The target is an S-protein homolog from the fabids, possibly a single domain of it: MNQILILLFILLLTKTEAAWNSRHVEIINDLGLKTDLTIHCKSKDDDLGVHLLRFQESFWINFKLNILGGTLFFCSFQWPGNFHHLDVYNQERDNVPPKKCRTCSYKIRSDGGHRFNQEFQDFTDFFPWNKE

The starting binder is an antibody Fv: VH: EVQLQESGPSLVKPSQTLSLTCSVTGDSVSRGPWSWIRKFPGNKLEYMGYISSSGNTHYHPSLKSRISITRDTSKNQYYLQLNSVTTEDTATYYCASFGGEVWGAGTTVTVSS VL: DIVLTQSPATLSVTPGDSVSLSCRASQSVNNNLHWYQQKSHESPRLLIKYANELESGIPSRFSGSGSGTDFTLSINSVETEDFGMYFCQQGQISPMTFGGGTKLEIK

Co-folded model of the target and the binder:
């Protein structure tokens, strides 16, 4: 494989980087009126810190896809008596047709993440908590 | 090219409901999020709220009991409803894309007896 | 709510001066901080997104820096069309909030 062509292709991708590779994750606290949600989201390169979400508040993760692939954002979710993890963006899972999302919206409920499905116009895609 | 245009009344009486429409061209309202923002006399901006691509809404807490943001995908429009207005709601109202790339021209609404 | 405090409230300069406008957040917003310009009788215009990304069509004399809680908008060699209001806005956690603004005016 021609290394010069690969390097030029990579450089072109970085120079023409645009909204097309931009992605968004929205995390919505849907636990109930009196239940605050503590979240901590990270990727390989970024720690987004600890944040408290009141009921129906959203936390946004805004990023650009890794040119070489492998973009992963994972979060911890904590409220009284509960501590769970979920991968909220996985490039191999979420940037592949037909279930690709540019904005990936999750309602967080006691059983896991419920992601908005654009085709059904509802939060029908269920993501159970990661196994500990 | 995405364009946003506000429409609605310029004068509303206290205690009435303010209703505004934003017409979206060049993009689908279902792609959202889409925002309502207002500018008070004195050049202060307030982010009133937005409607996400999921149809989920997010409101400024001071408005939460009075505000509603909705959309109509068939007309490619989204709406602001603000109930029980007072003179403190006198402002220029903007619709905007969530990222702030595109704004309507704004519509000035006066709340006065 | 995340409170954004902009300083100074008013900045009087002569065209050709270079200036910096400050925005401080009450808690971390990571890089989710955006800068807008609003001139008299115009809608706000996005200048900088995500702390340091220049919006398409915005002159290169504008730049943004910072992360977390402390952010700066810089204008290298102010031009006469740059006078007006400047606002920061955070998009990290709803409700989204604006700063109080900085007025850039001619000395």
């Amino acid at each position: 494989m021609n290394q010069i062509l690969i390097l030029l292709f990579i450089l072109l991708l970085t120079k023409t980087e645009a909204a097309w590779n931009s992605r968004h994750v929205e995390i919505i606290n849907d636990l109930g009126l009196k239940t605050d949600l503590t979240i901590h989201c990270k990727s390989k390169d970024d720690d987004l810190g600890v944040h408290l979400l009141r009921f129906q508040e959203s936390f946004w993760i805004n990023f650009k896809l890794n040119i070489l692939g492998g973009t992963l954002f994972f979060c911890s979710f904590q409220w009284p008596g509960n501590f769970h993890h979920l991968d909220v963006y996985n490039q191999e899972r979420d940037n592949v047709p037909p279930k690709k999302c540019r904005t990936c919206s999750y309602k967080i409920r006691s059983d896991g993440g419920h992601r908005f499905n654009q085709e059904f116009q509802d939060f029908t895609d269920f993501f159970p908590w990661n196994k500990e | 090219e995405v364009q946003l245009q506000e429409s609605g009344p310029s004068l509303v009486k206290p205690s009435q409901t303010l209703s505004l429409t934003c017409s979206v061209t060049g993009d689908s309202v279902s792609r959202g999020p889409w925002s309502w923002i207002r500018k008070f006399p004195g050049n202060k901006l307030e982010y009133m709220g937005y409607i996400s691509s999921s149809g989920n809404t997010h409101y400024h807490p001071s408005l939460k009991s009075r505000i509603s943001i909705t959309r109509d995908t068939s007309k490619n429009q989204y709406y602001l409803q603000l109930n029980s207005v007072t003179t403190e709601d006198t402002a220029t109202y903007y619709c905007a894309s969530f990222g702030g790339e595109v704004w309507g021209a704004g519509t000035t609404v006066t709340v006065s007896s | 709510d995340i409170v954004l405090t902009q300083s100074p409230a008013t900045l009087s300069v002569t065209p050709g001066d270079s200036v910096s406008l400050s925005c401080r957040a009450s808690q971390s917003v990571n890089n989710n901080l955006h800068w807008y310009q609003q001139k008299s009788h115009e809608s706000p215009r996005l200048l900088i997104k995500y702390a340091n990304e220049l919006e398409s069509g915005i002159p290169s004399r504008f730049s943004g820096s910072g992360s977390g809680t402390d952010f700066t908008l810089s204008i290298n060699s102010v031009e006469t069309e740059d006078f007006g209001m400047y606002f920061c806005q955070q998009g990290q956690i709803s409700p989204m909030t604006f700063g109080g603004g900085t007025k850039l005016e001619i000395k």

The site is mostly strands, including the run S58, F59, W60 and N62, along with loop residues such as L48, R102, F116 and F123. Binder residues carry the prefix H: (heavy) or L: (light), and unprefixed residues are the target's. Numbering is sequential along each chain. All structures and effects here come from computation, and none from experiment. Each design edits the working design, the best so far, and is compared with it.

L:Y50 in CDR-L2 packs against N62. Does L:Y50→L make a better predicted binder? No, a poorer one. Leucine still meets N62, but the pose shifts: H:D27 pairs with R102, L:M96 reaches W60, L:K49 nears the like-charged K64, and L:S94 loses its hydrogen bonds to the S58 backbone. Those lost bonds and the repulsion may outweigh the gains.

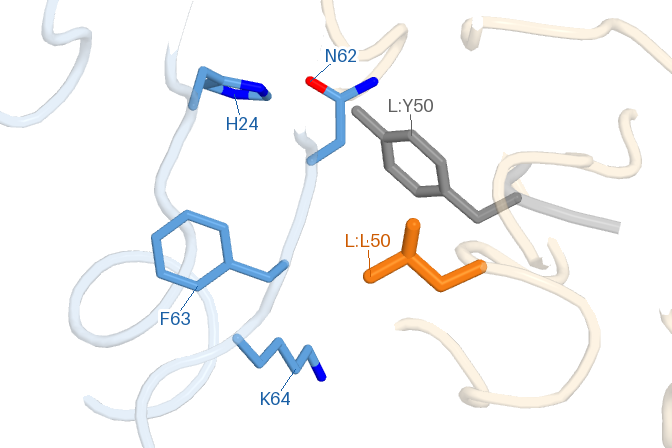
L:Y50→L near N62 and K64, with the old side chain gray, the new one orange and target residues blue. In every panel, a dashed line is a polar contact in that particular model; the text goes by what most predictions agree on, which may be fewer bonds.

In CDR-H2, H:Y50 stacks against and hydrogen-bonds to W60, while H:S53 grazes F116 and Q118. True or false: H:Y50→R with H:S53→H weakens predicted binding. True, and greatly. No reliable pose emerges. Trading an aromatic partner of W60 for a flexible charge is a plausible cause, though the edits are not separated.

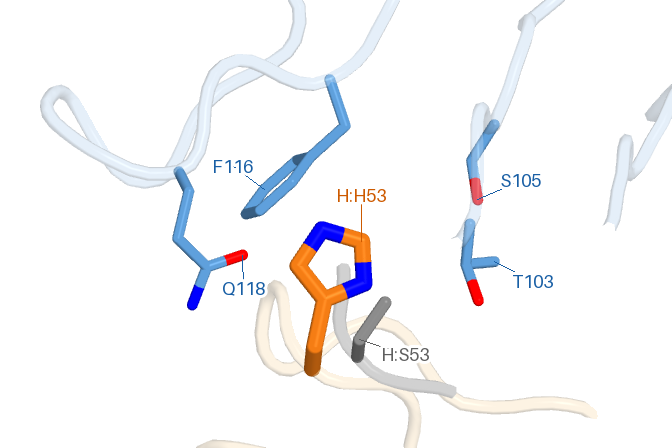
H:S53→H, laid onto the earlier pose, near T103, F116 and Q118.

H:F98 in CDR-H3 rests on W60, and L:E53 forms a salt bridge with K64. What are H:F98→L and L:E53→W likely to do to binding? Likely diminish it sharply. The complex cannot be placed with confidence. The pair removes both a ring beside W60 and a charge pairing, and either loss could matter.

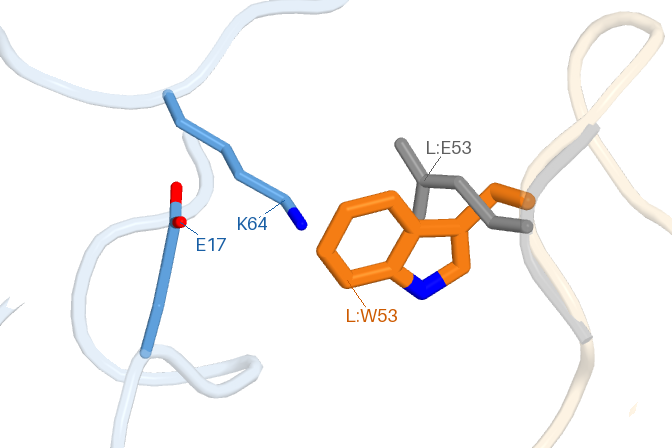
L:E53→W, laid onto the earlier pose, near E17 and K64.

H:N56 brushes I28 and K107, H:H58 hydrogen-bonds to E26 and S58, and H:G99 has no steady contact. Do H:N56→T, H:H58→Y and H:G99→L compromise binding? Yes, severely, in the prediction. No dependable pose is found. H:H58 has the clearest contacts to lose, but three simultaneous edits leave the cause open.

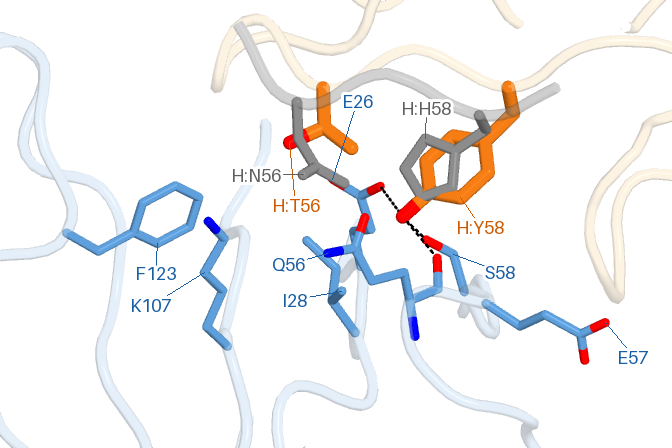
H:H58→Y and H:N56→T near E26, I28, S58 and K107.

H:S53 only skims F116 and Q118. Is the H:S53→L version a better binder? Yes, it is predicted to be far better, and it becomes the working design. Leucine packs against T103 and F116, probably burying nonpolar surface that serine is too short to cover. The L:E53 salt bridge to K64 disappears, so that pairing looks dispensable.

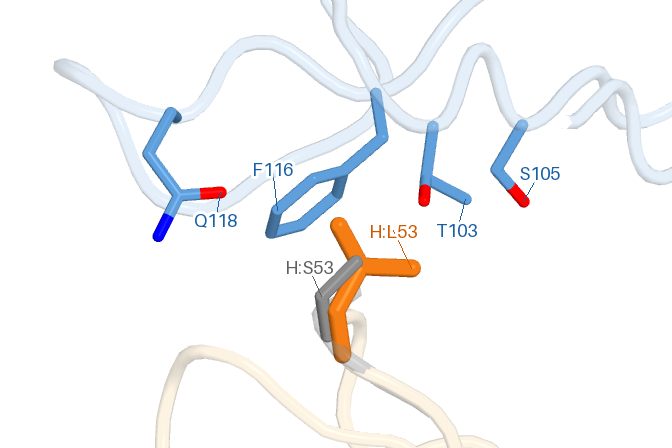
H:S53→L near T103, S105, F116 and Q118.

H:H58 now lies lightly against E26, Q56 and S58. True or false: H:H58→Y makes a weaker predicted binder. True, much weaker. This edit alone leaves no trustworthy pose, so it could also account for the earlier triple edit's result. The larger ring may not fit here, or may lack the hydrogen-bonding geometry of histidine.

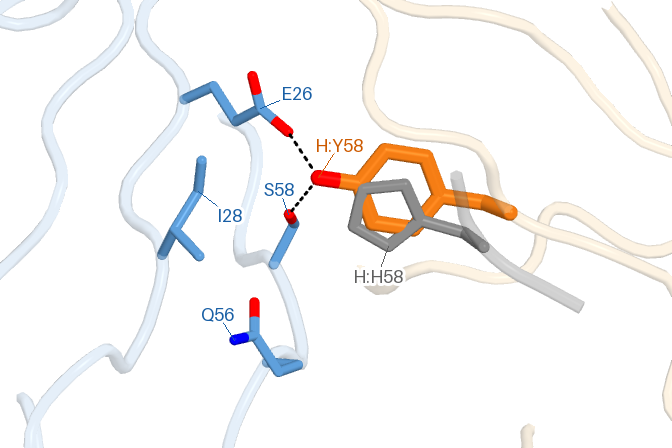
H:H58→Y near E26, I28, Q56 and S58.

H:S54 sits against F116 and F123, and L:E53 now hardly reaches K64. What should H:S54→L with L:E53→Q do to binding? The expectation is a steep drop. The model settles on no convincing pose. Since L:E53 contributes little contact, crowding by leucine is the likelier explanation: serine already reaches both rings, and there may be no room for more.

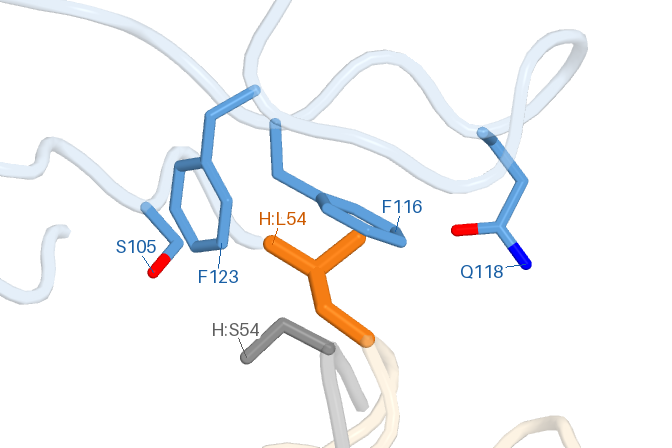
H:S54→L, laid onto the earlier pose, near F116 and F123.

H:Y50 hydrogen-bonds to W60, and L:I93 in CDR-L3 nestles among H51, L53 and F59. Is binding compromised by H:Y50→A with L:I93→Y? Yes, heavily, as modelled. The binder's placement becomes uncertain. Alanine cannot make the bond to W60, and tyrosine may overfill the patch that holds isoleucine; either could be responsible.

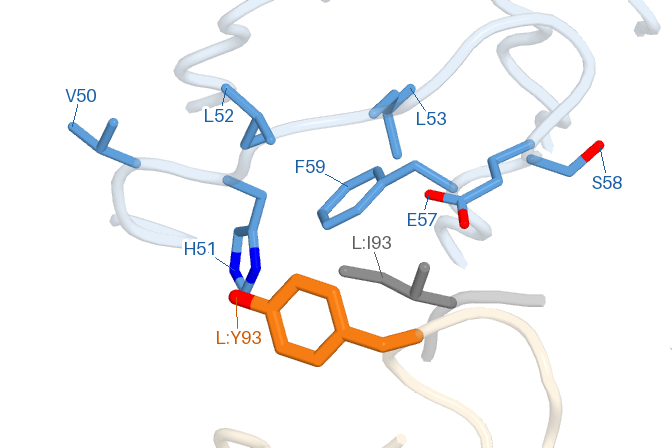
L:I93→Y, laid onto the earlier pose, near H51, L53 and F59.

H:L53 packs against T103 and F116. H:N56 lightly touches I28, K107 and F123, as H:H58 does E26, Q56 and S58. Do H:L53→S, H:N56→S and H:H58→Y give a better binder? No, the predicted binder is far poorer, with no reliable pose. The design undoes the helpful leucine and repeats a tyrosine that is harmful alone, so it says little about H:N56.

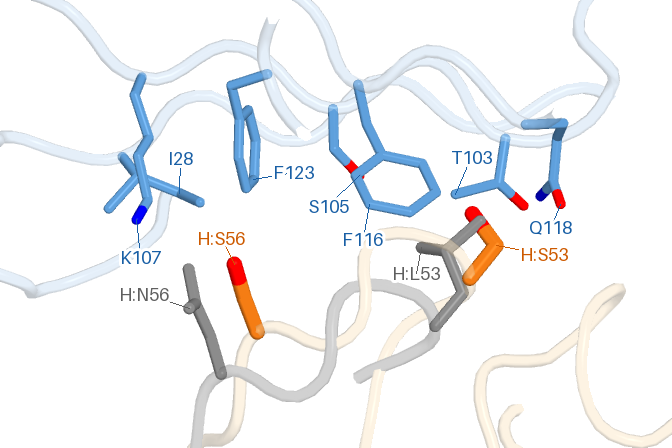
H:L53→S and H:N56→S near I28, T103, K107 and F116.

H:P33 in CDR-H1 leans on W60, H:S54 on F116 and F123, and L:Y50 on N62. True or false: H:P33→Y, H:S54→I and L:Y50→W together weaken predicted binding. True, by a wide margin. No pose is dependable. All three edits add bulk at existing contacts, so crowding is plausible, but none can be singled out.

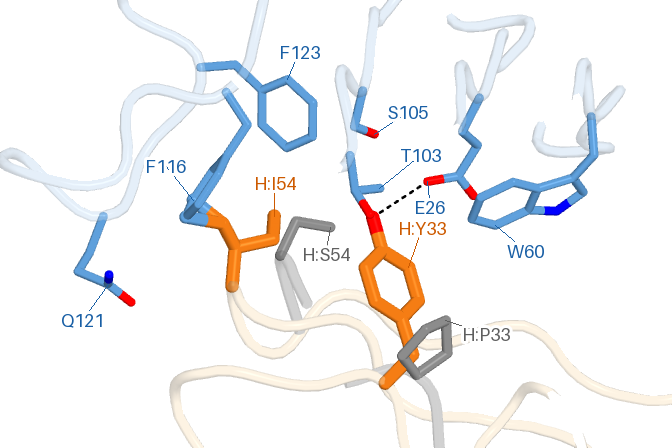
H:S54→I and H:P33→Y near E26, W60, F116 and F123.

H:S52 in CDR-H2 just reaches E26. What is H:S52→R likely to do to binding? Likely reduce it a great deal. Arginine does form a salt bridge with E26, pack on I28 and hydrogen-bond to S58. However, H:P33 loses its packing on W60, and H:Y50 its hydrogen bond to it. The long side chain seems to win its contacts by displacing more valuable ones.

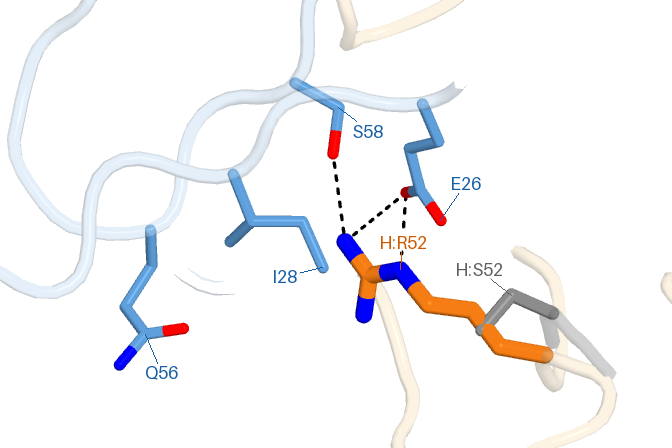
H:S52→R near E26, I28, Q56 and S58.

H:F98 lies against W60, and L:S94 hydrogen-bonds to the S58 backbone. Do H:F98→W and L:S94→H compromise binding? Yes, the computed loss is large. The complex has no well-defined pose. Both residues grow, and either might push the binder off the strand that carries S58 and W60.

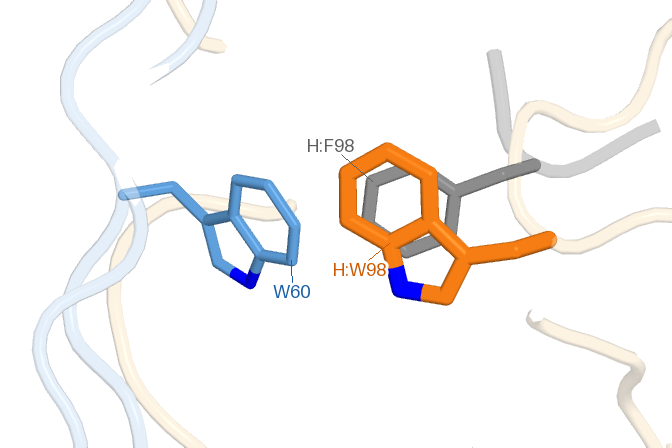
H:F98→W beside W60.

H:L53 covers T103 and F116, L:N32 grazes W60 and N62, and L:I93 contacts H51, L53 and F59. Is a version with H:L53→M, L:N32→Q and L:I93→V the better binder? No, it is predicted to be much poorer. Methionine keeps leucine's partners and adds S105, glutamine packs on and hydrogen-bonds to N62, L:G91 also bonds to N62, and L:M96 meets W60. Valine retains only F59. That lost packing may contribute, but the contacts do not explain so large a drop.

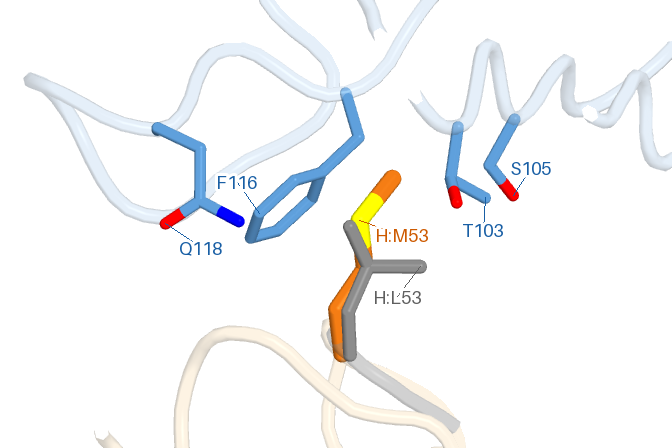
H:L53→M near T103, S105, F116 and Q118.

H:P33 touches W60, and H:L53 touches T103 and F116. True or false: H:P33→G with H:L53→R makes a weaker predicted binder. True, far weaker. No credible pose remains. Glycine removes a side chain from W60 and may loosen the loop, while arginine puts a charge where nonpolar packing has helped. Their shares of the damage are unknown.

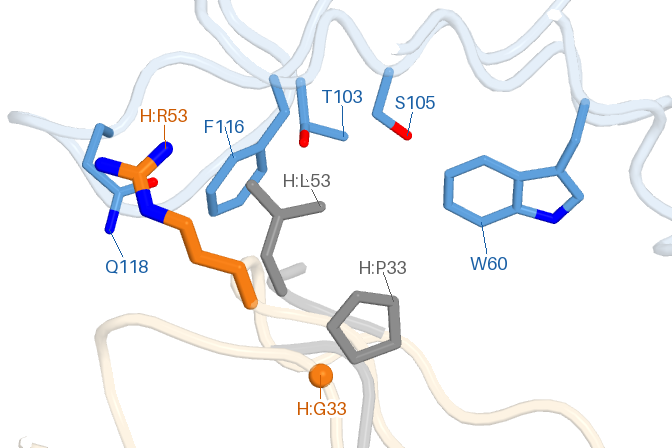
H:L53→R and H:P33→G, laid onto the earlier pose, near W60, T103 and F116.

H:R31 has no steady contact in the working design, and H:P33 rests on W60. What are H:R31→E and H:P33→Y likely to do to binding? Likely enhance it, and both edits are carried forward. Tyrosine keeps the W60 contact, adds T103 and hydrogen-bonds to E26, while L:N32 gains a bond to N62. Glutamate only brushes Q118, though its charge may suit the nearby R102. Neither edit is tested alone, but the earlier loss with H:P33→Y evidently depends on the residues accompanying it.

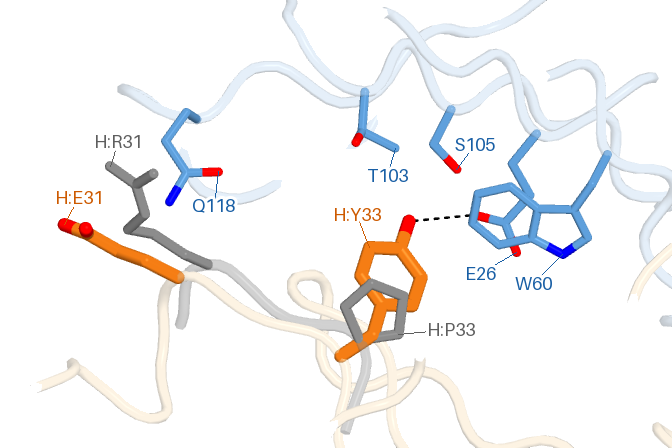
H:P33→Y and H:R31→E near E26, W60, T103 and Q118.

H:G99 in CDR-H3 makes no lasting contact. Does H:G99→Q compromise binding? No, predicted binding is about the same, and the working design keeps its glycine. Glutamine barely reaches H24, which suggests that it finds room but little to hold.

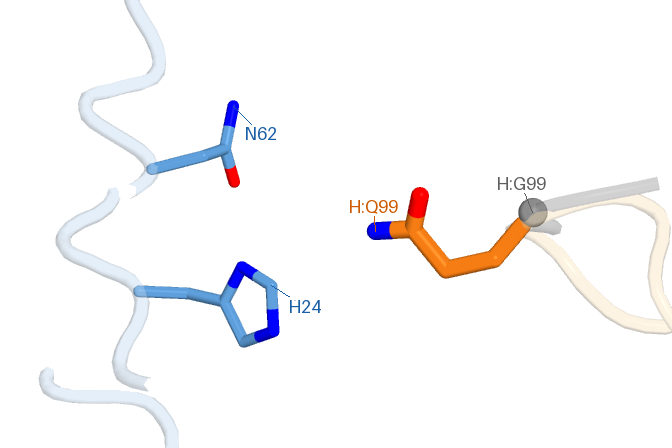
H:G99→Q near H24 and N62.

H:V29 has no steady contact, L:S28 in CDR-L1 skims H51, and L:G91 in CDR-L3 skims W60. Do H:V29→D, L:S28→I and L:G91→L make a better binder? Yes, the prediction improves, and all three are kept. The backbone of L:I28 hydrogen-bonds to H51, while H:D29 still lacks a steady contact and L:L91 only grazes W60. H:Y50 gains bonds to E26 and S58 and packs on W60, whereas L:I93 loses H51 and F59. The benefit may come from a slight reseating of the binder, with no single edit clearly responsible.

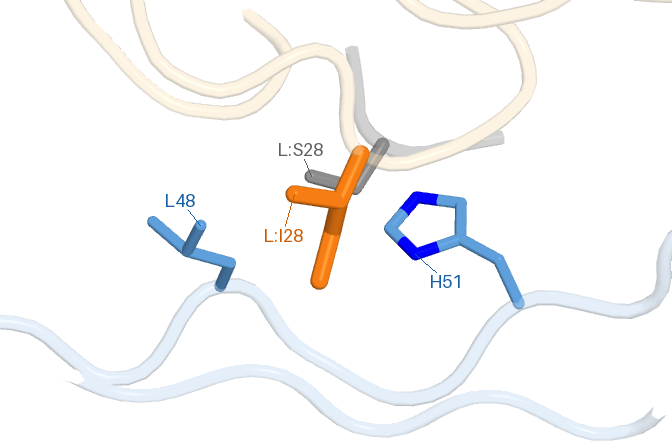
L:S28→I near L48 and H51.

This last design is the best overall, with a confidently modelled interface and far better predicted binding than the start. It carries H:V29→D, H:R31→E, H:P33→Y, H:S53→L, L:S28→I and L:G91→L: VH: EVQLQESGPSLVKPSQTLSLTCSVTGDSDSEGYWSWIRKFPGNKLEYMGYISLSGNTHYHPSLKSRISITRDTSKNQYYLQLNSVTTEDTATYYCASFGGEVWGAGTTVTVSS VL: DIVLTQSPATLSVTPGDSVSLSCRASQIVNNNLHWYQQKSHESPRLLIKYANELESGIPSRFSGSGSGTDFTLSINSVETEDFGMYFCQQLQISPMTFGGGTKLEIK

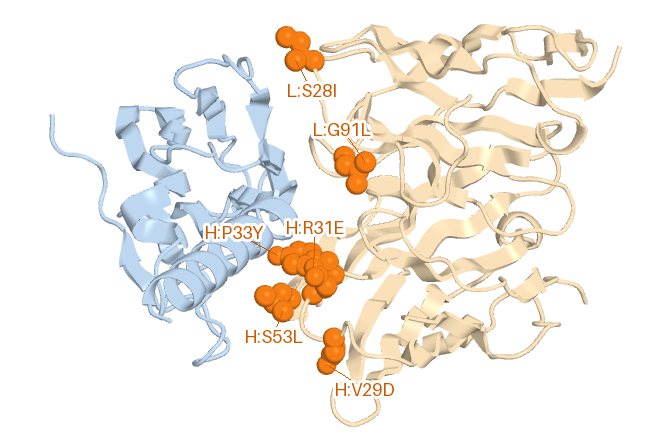
The final complex, with the target pale blue, the binder pale orange and side chains that differ from the start as orange spheres.

The predictions favor a binder that surrounds W60 with the aromatic rings of H:Y33, H:Y50 and H:F98, with both tyrosines also hydrogen-bonding to E26. Alongside them, L:Q92 and L:S94 pair backbone to backbone with W60 and S58, L:I93 supplies nonpolar packing on L53, and L:N32 and L:Y50 meet N62. At the edges, CDR-L1 hydrogen-bonds to L48 and H51, and the acidic H:E31 forms a salt bridge with R102 in the final model. The clearest single gain is a medium-sized hydrophobic side chain, H:L53, against F116.

The predictions also favor keeping H:S52 small, histidine at H:H58 and tyrosine at L:Y50, since arginine, tyrosine and leucine, respectively, each do harm alone. H:S54 probably needs to stay small too, although that evidence comes only from combined edits. Above all, they argue against adding bulk or a salt bridge at the cost of the contacts around W60 and the backbone pairing with its strand.